The target is the protein with UniProt accession Q9LMT1. Its binding site combines an exposed β-strand with neighboring helices and loops, and the binder is a nanobody of 125 residues.

Target sequence: MLEKESDLTAMEKPNNKHAADSFSSEDLVSPVKKAKKSEEVSGGGEAVAAVGNREAEEDKPSFVSEEKKEFLVEADVAEDKGARHTMEDVWVVLPDASLDFPGTLRCAHFAIYDGHGGRLAAEFAKKHLHLNVLSAGLPRELLDVKVAKKAILEGFRKTDELLLQKSVSGGWQDGATAVCVWILDQKVFVANIGDAKAVLARSSTTNELGNHTEAGNPLKAIVLTREHKAIYPQERSRIQKSGGVISSNGRLQGRLEVSRAFGDRHFKKFGVSATPDIHAFELTERENFMILGCDGLWEVFGPSDAVGFVQKLLKEGLHVSTVSRRLVKEAVKERRCKDNCTAIVIVFKRV

Starting nanobody: QVQLVESGGGLVQAGGSLRLSCAASGSIFSRYAMGWYRQAPGKQRELVAAIYSKGSTRYGDFVKGRFTISRGNAKNTVYLQMNSLSVEDTAVYYCAAEYTVEDSETGFYYTEYYWGQGTQVTVSS

Modelled complex:
């Protein structure tokens, strides 16, 4: 019997997407309208013209028609080796991630790559993934959720392809898991391979936690990612069909616990995949912040625990840079996390 | 619906020992973290011990060294061995667990804490 059922955050819900499929605008293929990205009508029904410019004062003719809830995105990262001699976590914090692909859509990117067997794969992913996603057609002018997801999928594929070529020529055995976020305008895309996790802190309309000691209504901790481990049914099936052996300790070929990662050259033939899970959702007034964390953070913080910790510090008025540092410091110093620990806190502010 | 049932509390002399037990039942998806909190009259609820899914443990500063948390995975059960008890340990001890729950409105999974009813521990001098 597998001991790790509690880590399965996912009950196997292969098609329990009834609510997810139609719930928010991520799977709705918001084919066209700005209805999803705005609950306000710009100046009372300005024309439906494309957003023209920044000069609201000069008043683009009435063709600027959409009201948008403005979000300020503030984020920062903290990291610590923990008890390890090396740091194999790598991170990206790009509140403006346009690079050489300008456009009218806001583009922000955040990622944690948790390296194993060295940091070469994680560093490669940091250098190449976002650029490959942009080059694959990540939308920069007109948001199209299907096109965005396709670009992310292709970016992961291309990054792993190039990494594997480099690994052969360079003799690299390294691998890396990933948890990635792209924010395009007011739509958030979350992609992951492996066991790093993204958690969203979201306001609730119902109070389910009667014993909470916090003042006010606690935030729900929504787990946006599914872990990919060799022992989980979908992942196990792919591995076994590829000839991989999952040992009694739950590791592929006795070595690799994760079933999806960049790199890990010698395990790719046994079904280790760089194909991400991708989810998207619309930012509304309910989404307060996100926490991205490597496995080390989540070894000593449950999702609700981490959300509560961060919420308390934000209510005290602390800047996100201090919040991220205190979260990692708590994990390492007070909770004695032994592994590398990296966290990104992403705060959504209304203006 | 998750239920947590504590047992093992009671009256003990200072210097003595108690072993608390908490059993989880009901429809749950995972045992993300389980542990014990305590609350003395007029005081805030405080962490005593927690055990996480990979076996990492955490203790409140006041109980370090005297208490040991462990998990009986076959029974969805958590134990707290409390040794060298003092009068300051008198409190109601609550089992708590953090589980993943499917949100029927969204289809996403969220986590929340579930709490037991509490078991009284009284340490006499």
């Amino acid at each position: 019997m597998l001991e790790k059922e509690s880590d399965l955050t996912a009950m196997e819900k292969p098609n329990n997407k009834h609510a997810a499929d139609s719930f928010s605008s991520e799977d709705l293929v918001s084919p066209v309208k700005k209805a999803k990205k705005s609950e306000e009508v710009s100046g009372g029904g300005e024309a439906v013209a494309a957003v023209g410019n920044r000069e609201a004062e000069e008043d683009k003719p009435s063709f600027v028609s959409e009201e948008k809830k403005e979000f300020l995105v503030e984020a920062d990262v903290a990291e610590d080796k923990g008890a390890r001699h090396t740091m194999e976590d790598v991170w990206v914090v790009l509140p403006d991630a346009s690079l050489d692909f300008p456009g009218t859509l806001r583009c922000a990117h955040f990622a944690i790559y948790d390296g194993h067997g060295g940091r070469l794969a994680a560093e490669f992913a940091k250098k190449h993934l976002h650029l490959n996603v942009l080059s694959a057609g990540l939308p920069r002018e007109l948001l199209d959720v299907k096109v965005a997801k396709k670009a992310i999928l292709e970016g992961f594929r291309k990054t792993d392809e190039l990494l594997l070529q480099k690994s052969v020529s360079g003799g690299w055995q390294d691998g890396a898991t990933a948890v990635c976020v792209w924010i395009l305008d007011q739509k958030v895309f979350v992609a992951n391979i492996g066991d790093a996790k993204a958690v969203l802190a979201r306001s609730s309309t119902t109070n389910e936690l009667g014993n909470h000691t916090e003042a006010g209504n606690p935030l729900k901790a929504i787990v946006l990612t599914r872990e990919h481990k060799a022992i989980y049914p979908q992942e196990r099936s792919r591995i076994q069909k590829s000839g991989g052996v999952i040992s009694s300790n739950g590791r592929l070929q006795g070595r690799l616990e994760v079933s999806r990662a960049f790199g890990d050259r010698h395990f790719k033939k046994f079904g280790v995949s760089a194909t991400p899970d991708i989810h998207a959702f619309e930012l509304t007034e309910r989404e307060n912040f996100m926490i991205l964390g490597c496995d080390g953070l989540w070894e000593v913080f449950g999702p609700s625990d981490a959300v509560g910790f961060v919420q308390k510090l934000l209510k005290e008025g602390l800047h996100v840079s201090t919040v991220s540092r205190r979260l990692v410091k708590e994990a390492v110093k007070e909770r004695r996390c032994k592994d590398n620990c990296t966290a990104i806190v992403i705060v959504f502010k209304r203006v | 619906q998750v239920q947590l049932v504590e047992s093992g509390g009671g009256l003990v002399q200072a210097g003595g020992s108690l072993r608390l037990s908490c059993a989880a039942s009901g429809s749950i998806f995972s045992r993300y973290a389980m542990g014990w909190y305590r609350q003395a009259p007029g005081k805030q609820r405080e962490l005593v011990a927690a055990i996480y899914s990979k076996g990492s443990t955490r203790y409140g500063d006041f109980v370090k060294g005297r208490f040991t948390i462990s998990r009986g995975n076959a029974k969805n059960t958590v134990y707290l061995q409390m040794n060298s008890l003092s009068v300051e340990d008198t409190a109601v001890y609550y089992c708590a667990a953090e589980y993943t729950v499917e949100d029927s409105e969204t289809g996403f999974y969220y986590t929340e804490y579930y709490w037991g009813q509490g078991t009284q521990v009284t340490v006499s001098s």

Each chain is numbered sequentially, without an antibody numbering scheme. All structures and binding effects here are computed estimates that await experimental confirmation.

At the start, the nanobody's CDR3 loop pairs backbone to backbone with the target strand at A221 and V223. Its E98 and T111 hydrogen-bond to target S304, while Y52 in CDR2 lies against target E299, V300 and F301. This design is the current lead until a variant displaces it.

Round 1 combines T57Q, E98S, T106W and Y113L. In the current lead, T57 has no steady partner, E98 contacts target G302 and S304, T106 rests on F23, and Y113 on S304. Swap in these mutations and the nanobody ends up a far weaker predicted binder. The variant cannot be placed reliably on the target. Losing the hydrogen bonds of E98 may contribute, but no single mutation can be blamed.

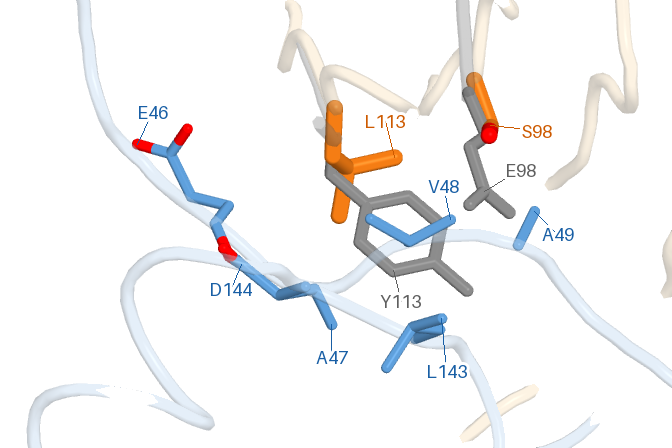
Y113L and E98S near target E46, V48, L143 and D144, with the old binder laid onto the new pose, old side chains gray, new ones orange and target residues blue. Only one of the repeated predictions is pictured each time, with dashes for its possible hydrogen bonds; the text follows the consensus of the predictions, so the two can differ.

Round 2 tries R31Q, T57D and E112V. Binder R31 grazes target E3, E112 grazes S304, and T57 has no partner. By the model's reckoning, the variant binds about as well as the current lead, which stays. In a different pose, Q31 has no lasting contact, D57 brushes target R336 and V112 brushes S304. Exchanging such marginal contacts probably matters little.

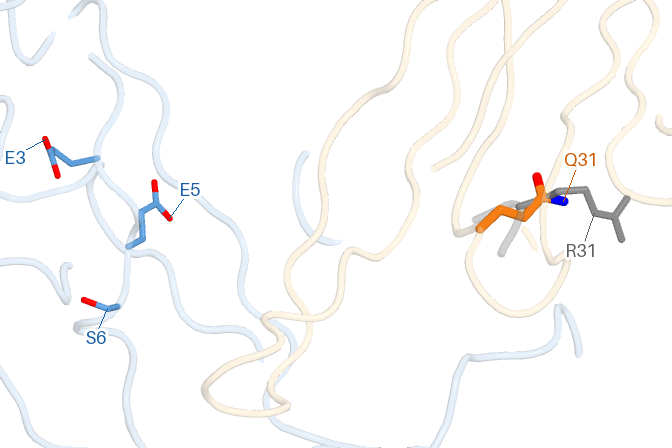
R31Q, with target E3, E5 and S6.

Round 3 introduces R31S, Y99V, T100E and Y109T. Binder R31 grazes target E3, Y99 and T100 make no steady contact, and Y109 pairs with the backbone of target V223. The model suggests that these mutations leave affinity far higher than before, and the variant becomes the current lead. T109 keeps the backbone bond, which needs no particular side chain, and the other new residues have no steady partners. As the pose shifts, binder S56 gains a hydrogen bond to the backbone of target E299, and E98 loses its bond to the S304 side chain. These contacts do not explain so large a gain.

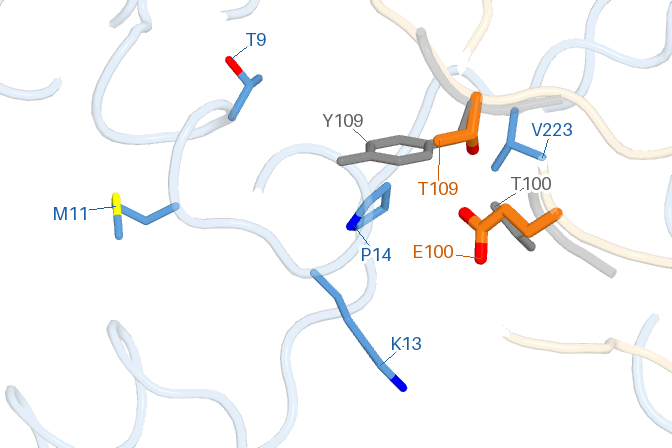
Y109T and T100E, with target M11, K13, P14 and V223.

Round 4 makes S27F, I28T and T109Y. S27 and I28 sit in CDR1 without regular target contact, while T109 holds the backbone of target V223. In the prediction, the set pushes binding sharply downward, and it is dropped. The pose differs, with Y109 keeping the backbone bond, lying against target V223 and R226, and hydrogen-bonding to R226. Extra contacts at one residue evidently do not guarantee a better design.

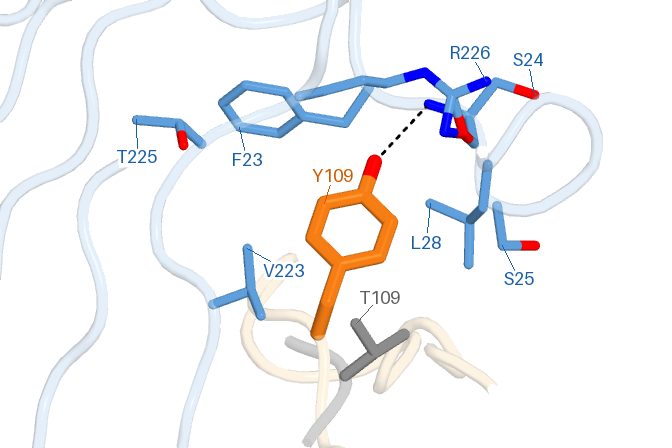
T109Y, with target F23, V223, T225 and R226.

Round 5 joins V101T and T106I with T109Y. Binder V101 has no steady partner, T106 lightly touches target R202 and I222, and T109 pairs with V223. Swap these in and the nanobody ends up a weaker predicted binder. I106 settles on target I222, Y109 on R226, and E98 gains contacts with P303 and S304. However, binder E105 loses its salt bridges to target R202 and R286, which may outweigh those additions.

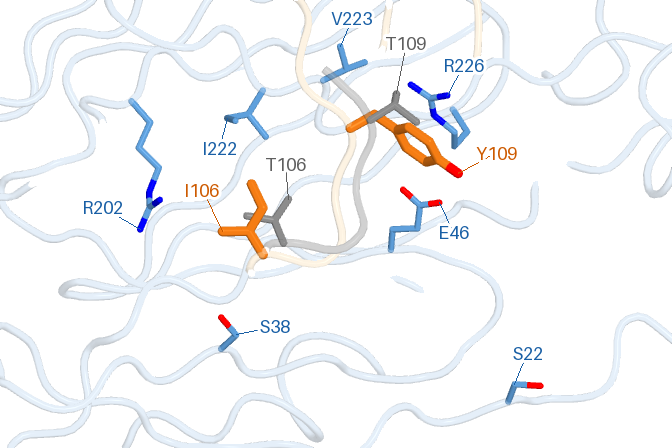
T109Y and T106I, with target R202, I222, V223 and R226.

Round 6 takes just I28T and T109Y, changing a residue without steady contact and the partner of target V223. By the model's reckoning, this variant is a far weaker binder than the current lead. No dependable pose emerges. One possibility is that the hydrophobic I28 supports the shape of CDR1 in a way that threonine cannot.

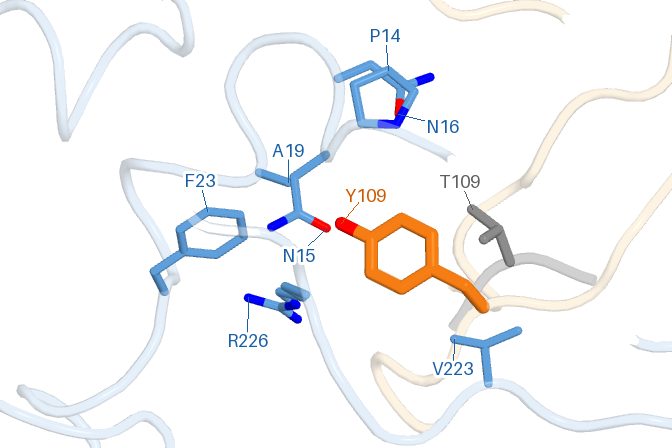
T109Y, with target P14, F23, V223 and R226.

Round 7 adds G35S to I28T and T109Y. Like I28, G35 makes no steady target contact, while T109 bonds to target V223. The model suggests that the trio leaves affinity far lower than before, so the lead from round 3 stands. The placement is again uncertain. Every variant carrying I28T has fared very poorly, although always in company with T109Y.

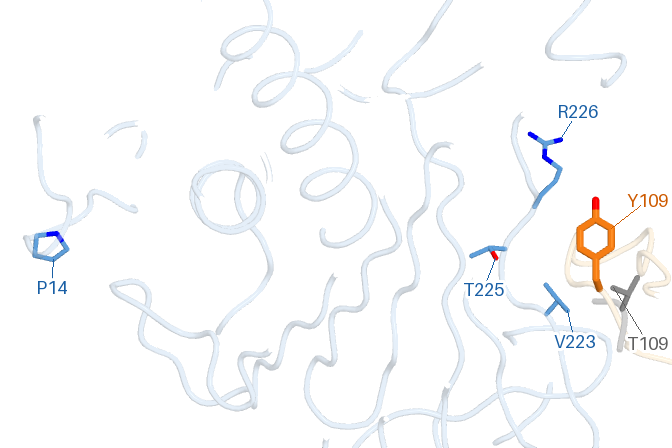
T109Y, with target P14, V223, T225 and R226.

Round 8 brings F29S, G60A, S104E and Y114H. Binder F29 grazes target P14, while framework G60 and CDR3 residues S104 and Y114 have no regular partners. Together the mutations push predicted binding upward, and all are carried forward. None of the new residues makes steady contact. In the shifted pose, binder R58 gains a salt bridge to target E330 and S56 loses its bond to E299, so the benefit is probably indirect.

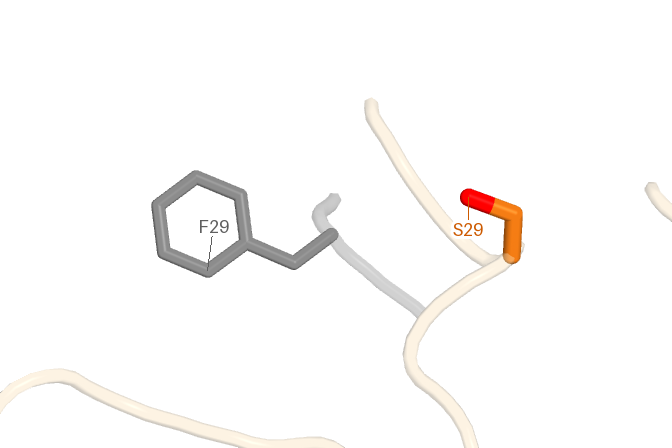
F29S, with the old binder laid onto the new pose and no target residue near enough to draw.

Round 9 tests T109Y alone, at the residue paired with target V223. Swap it in and the nanobody is predicted to bind much like the current lead, which is retained. Y109 keeps the backbone bond and reaches target K13 and V29 through V32, while binder R58 loses its bridge to target E330. Tyrosine is thus tolerated here. This points toward the accompanying mutations, or their combination with it, in rounds 4 to 7, though the lead has since changed.

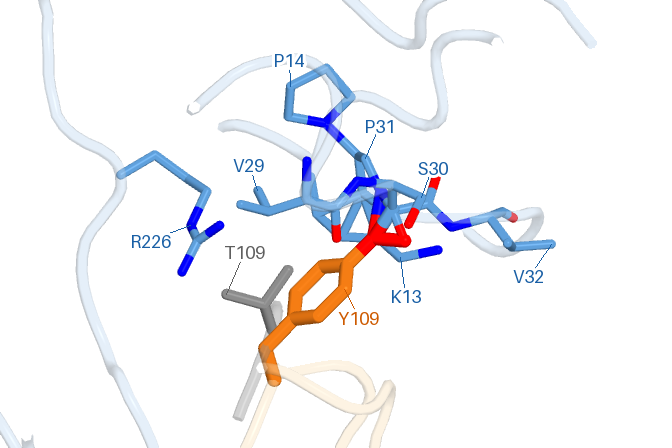
T109Y near target K13, V29, S30, P31 and V32, with the old binder laid onto the new pose.

Round 10 makes E105Y, replacing a CDR3 glutamate that forms salt bridges with target R202 and R286. By the model's reckoning, the E105Y variant is a weaker binder than the current lead. Y105 only skims target K33 and A35, and binder D103 loses its bridge to target K220. New salt bridges from CDR2 apparently do not compensate. The likely reason is that a neutral ring cannot replace a negative charge beside these arginines.

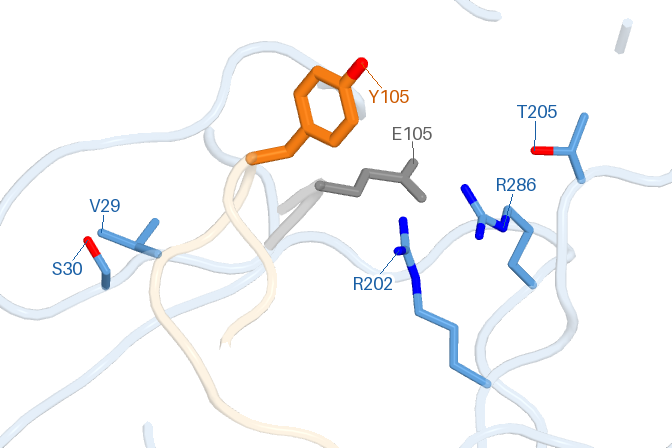
E105Y, with target R202, T205 and R286.

Round 11 pairs S29E with T109W. S29 has no steady partner, and T109 makes its backbone bond to target V223. The model suggests that the pair leaves affinity slightly higher than before, and the variant becomes the current lead. W109 preserves the bond and lies against target R226, which also gains a salt bridge from binder E100. E29 has no lasting contact. An aromatic face and a nearby carboxylate both suit arginine and may explain the small gain, but neither mutation is tested alone.

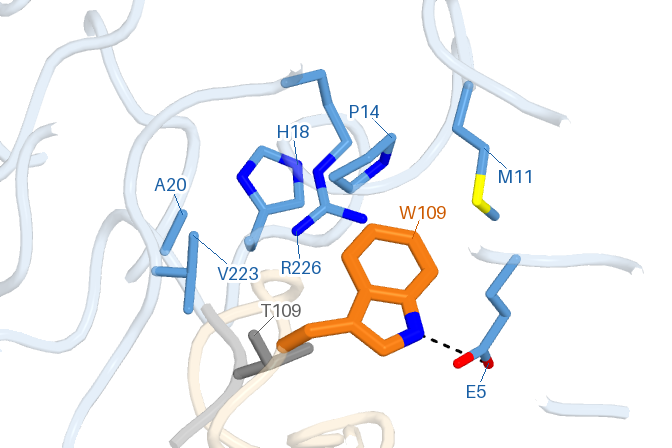
T109W, with target P14, H18, V223 and R226.

Round 12 tries F62S in the framework with V101T and H114Y in CDR3. None of the original residues contacts the target steadily. The set moves predicted binding essentially nowhere and is not kept. The replacements also lack partners, which fits the outcome, although binder W109 now leans on target V223 too.

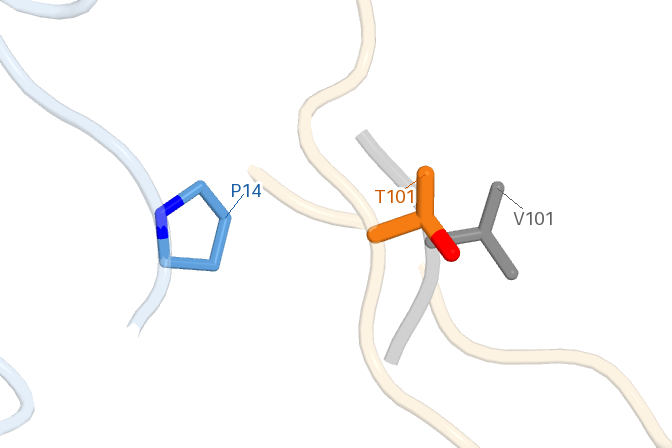
V101T, with target P14.

Round 13 makes Y113R, where the tyrosine lightly touches target S304 and D305. Swap in arginine and the nanobody ends up a weaker predicted binder. R113 merely brushes D305, forming no salt bridge, and binder E98 and T111 lose hydrogen bonds to the side chain of target S304. Disturbing that network probably costs more than new contacts elsewhere return.

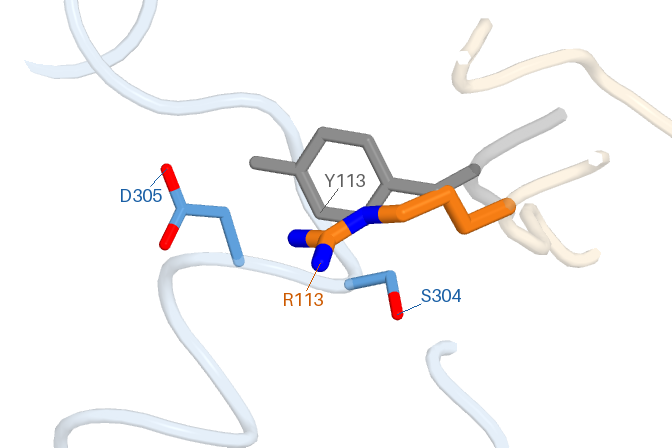
Y113R, with target S304 and D305.

Round 14 tests F108W, at a ring that rests on target I222, L224 and H279. By the model's reckoning, the F108W variant is about as good a binder as the current lead, which stays. W108 keeps those contacts and adds packing and a hydrogen bond at target G43. Meanwhile binder D103 and E105 lose their salt bridges, so gains and losses may cancel.

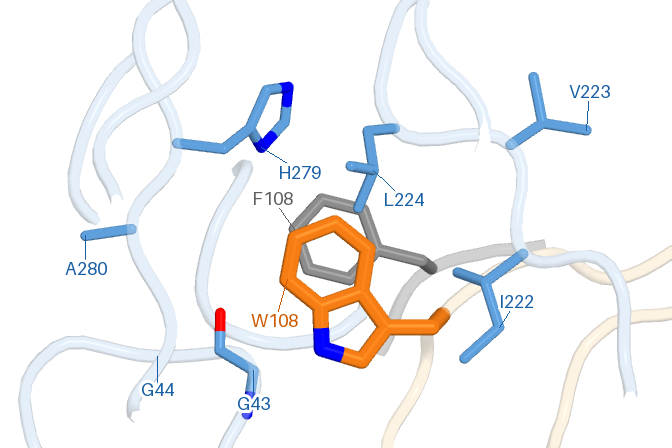
F108W near target G43, I222, L224 and H279, with the old binder laid onto the new pose.

The best design is therefore the lead from round 11, predicted to bind far better than the start and with a confidently modelled interface. It carries F29E, R31S, G60A, Y99V, T100E, S104E, Y109W and Y114H.

Final nanobody: QVQLVESGGGLVQAGGSLRLSCAASGSIESSYAMGWYRQAPGKQRELVAAIYSKGSTRYADFVKGRFTISRGNAKNTVYLQMNSLSVEDTAVYYCAAEVEVEDEETGFWYTEYHWGQGTQVTVSS

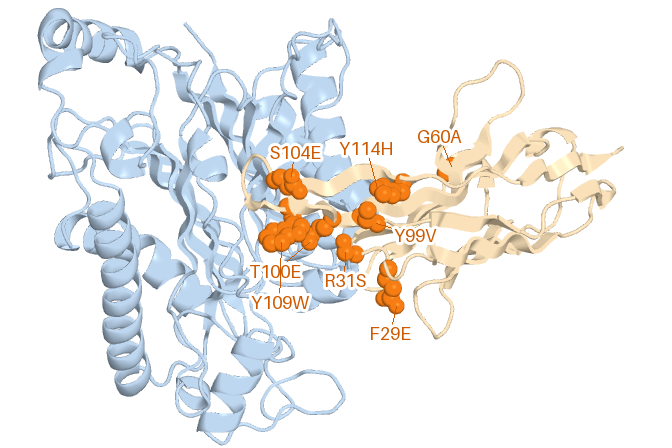
The whole final complex, with the target pale blue, the binder pale orange and side chains that differ from the start as orange spheres.

For this target, the predictions favor a CDR3 whose backbone at positions 109 and 111 pairs with target V223 and A221. Aromatic residues at 108 and 110 cover the surface around target I222. Position 109 accepts threonine, tyrosine or tryptophan, with tryptophan against target R226 in the best design. Acidic side chains at binder 100, 103 and 105 meet target R226, K220 and the R202 and R286 pair, respectively, with the most direct evidence for E105. Binder E98 and T111 supply hydrogen bonds to target S304, while Y32 and Y52, never varied, cover target P303 and E299 through F301.

The predictions argue against tyrosine in place of the charge at 105, arginine at 113, and I28T together with T109Y. They also caution against judging a larger side chain by its own new contacts, since the accompanying shift can break salt bridges and hydrogen bonds elsewhere.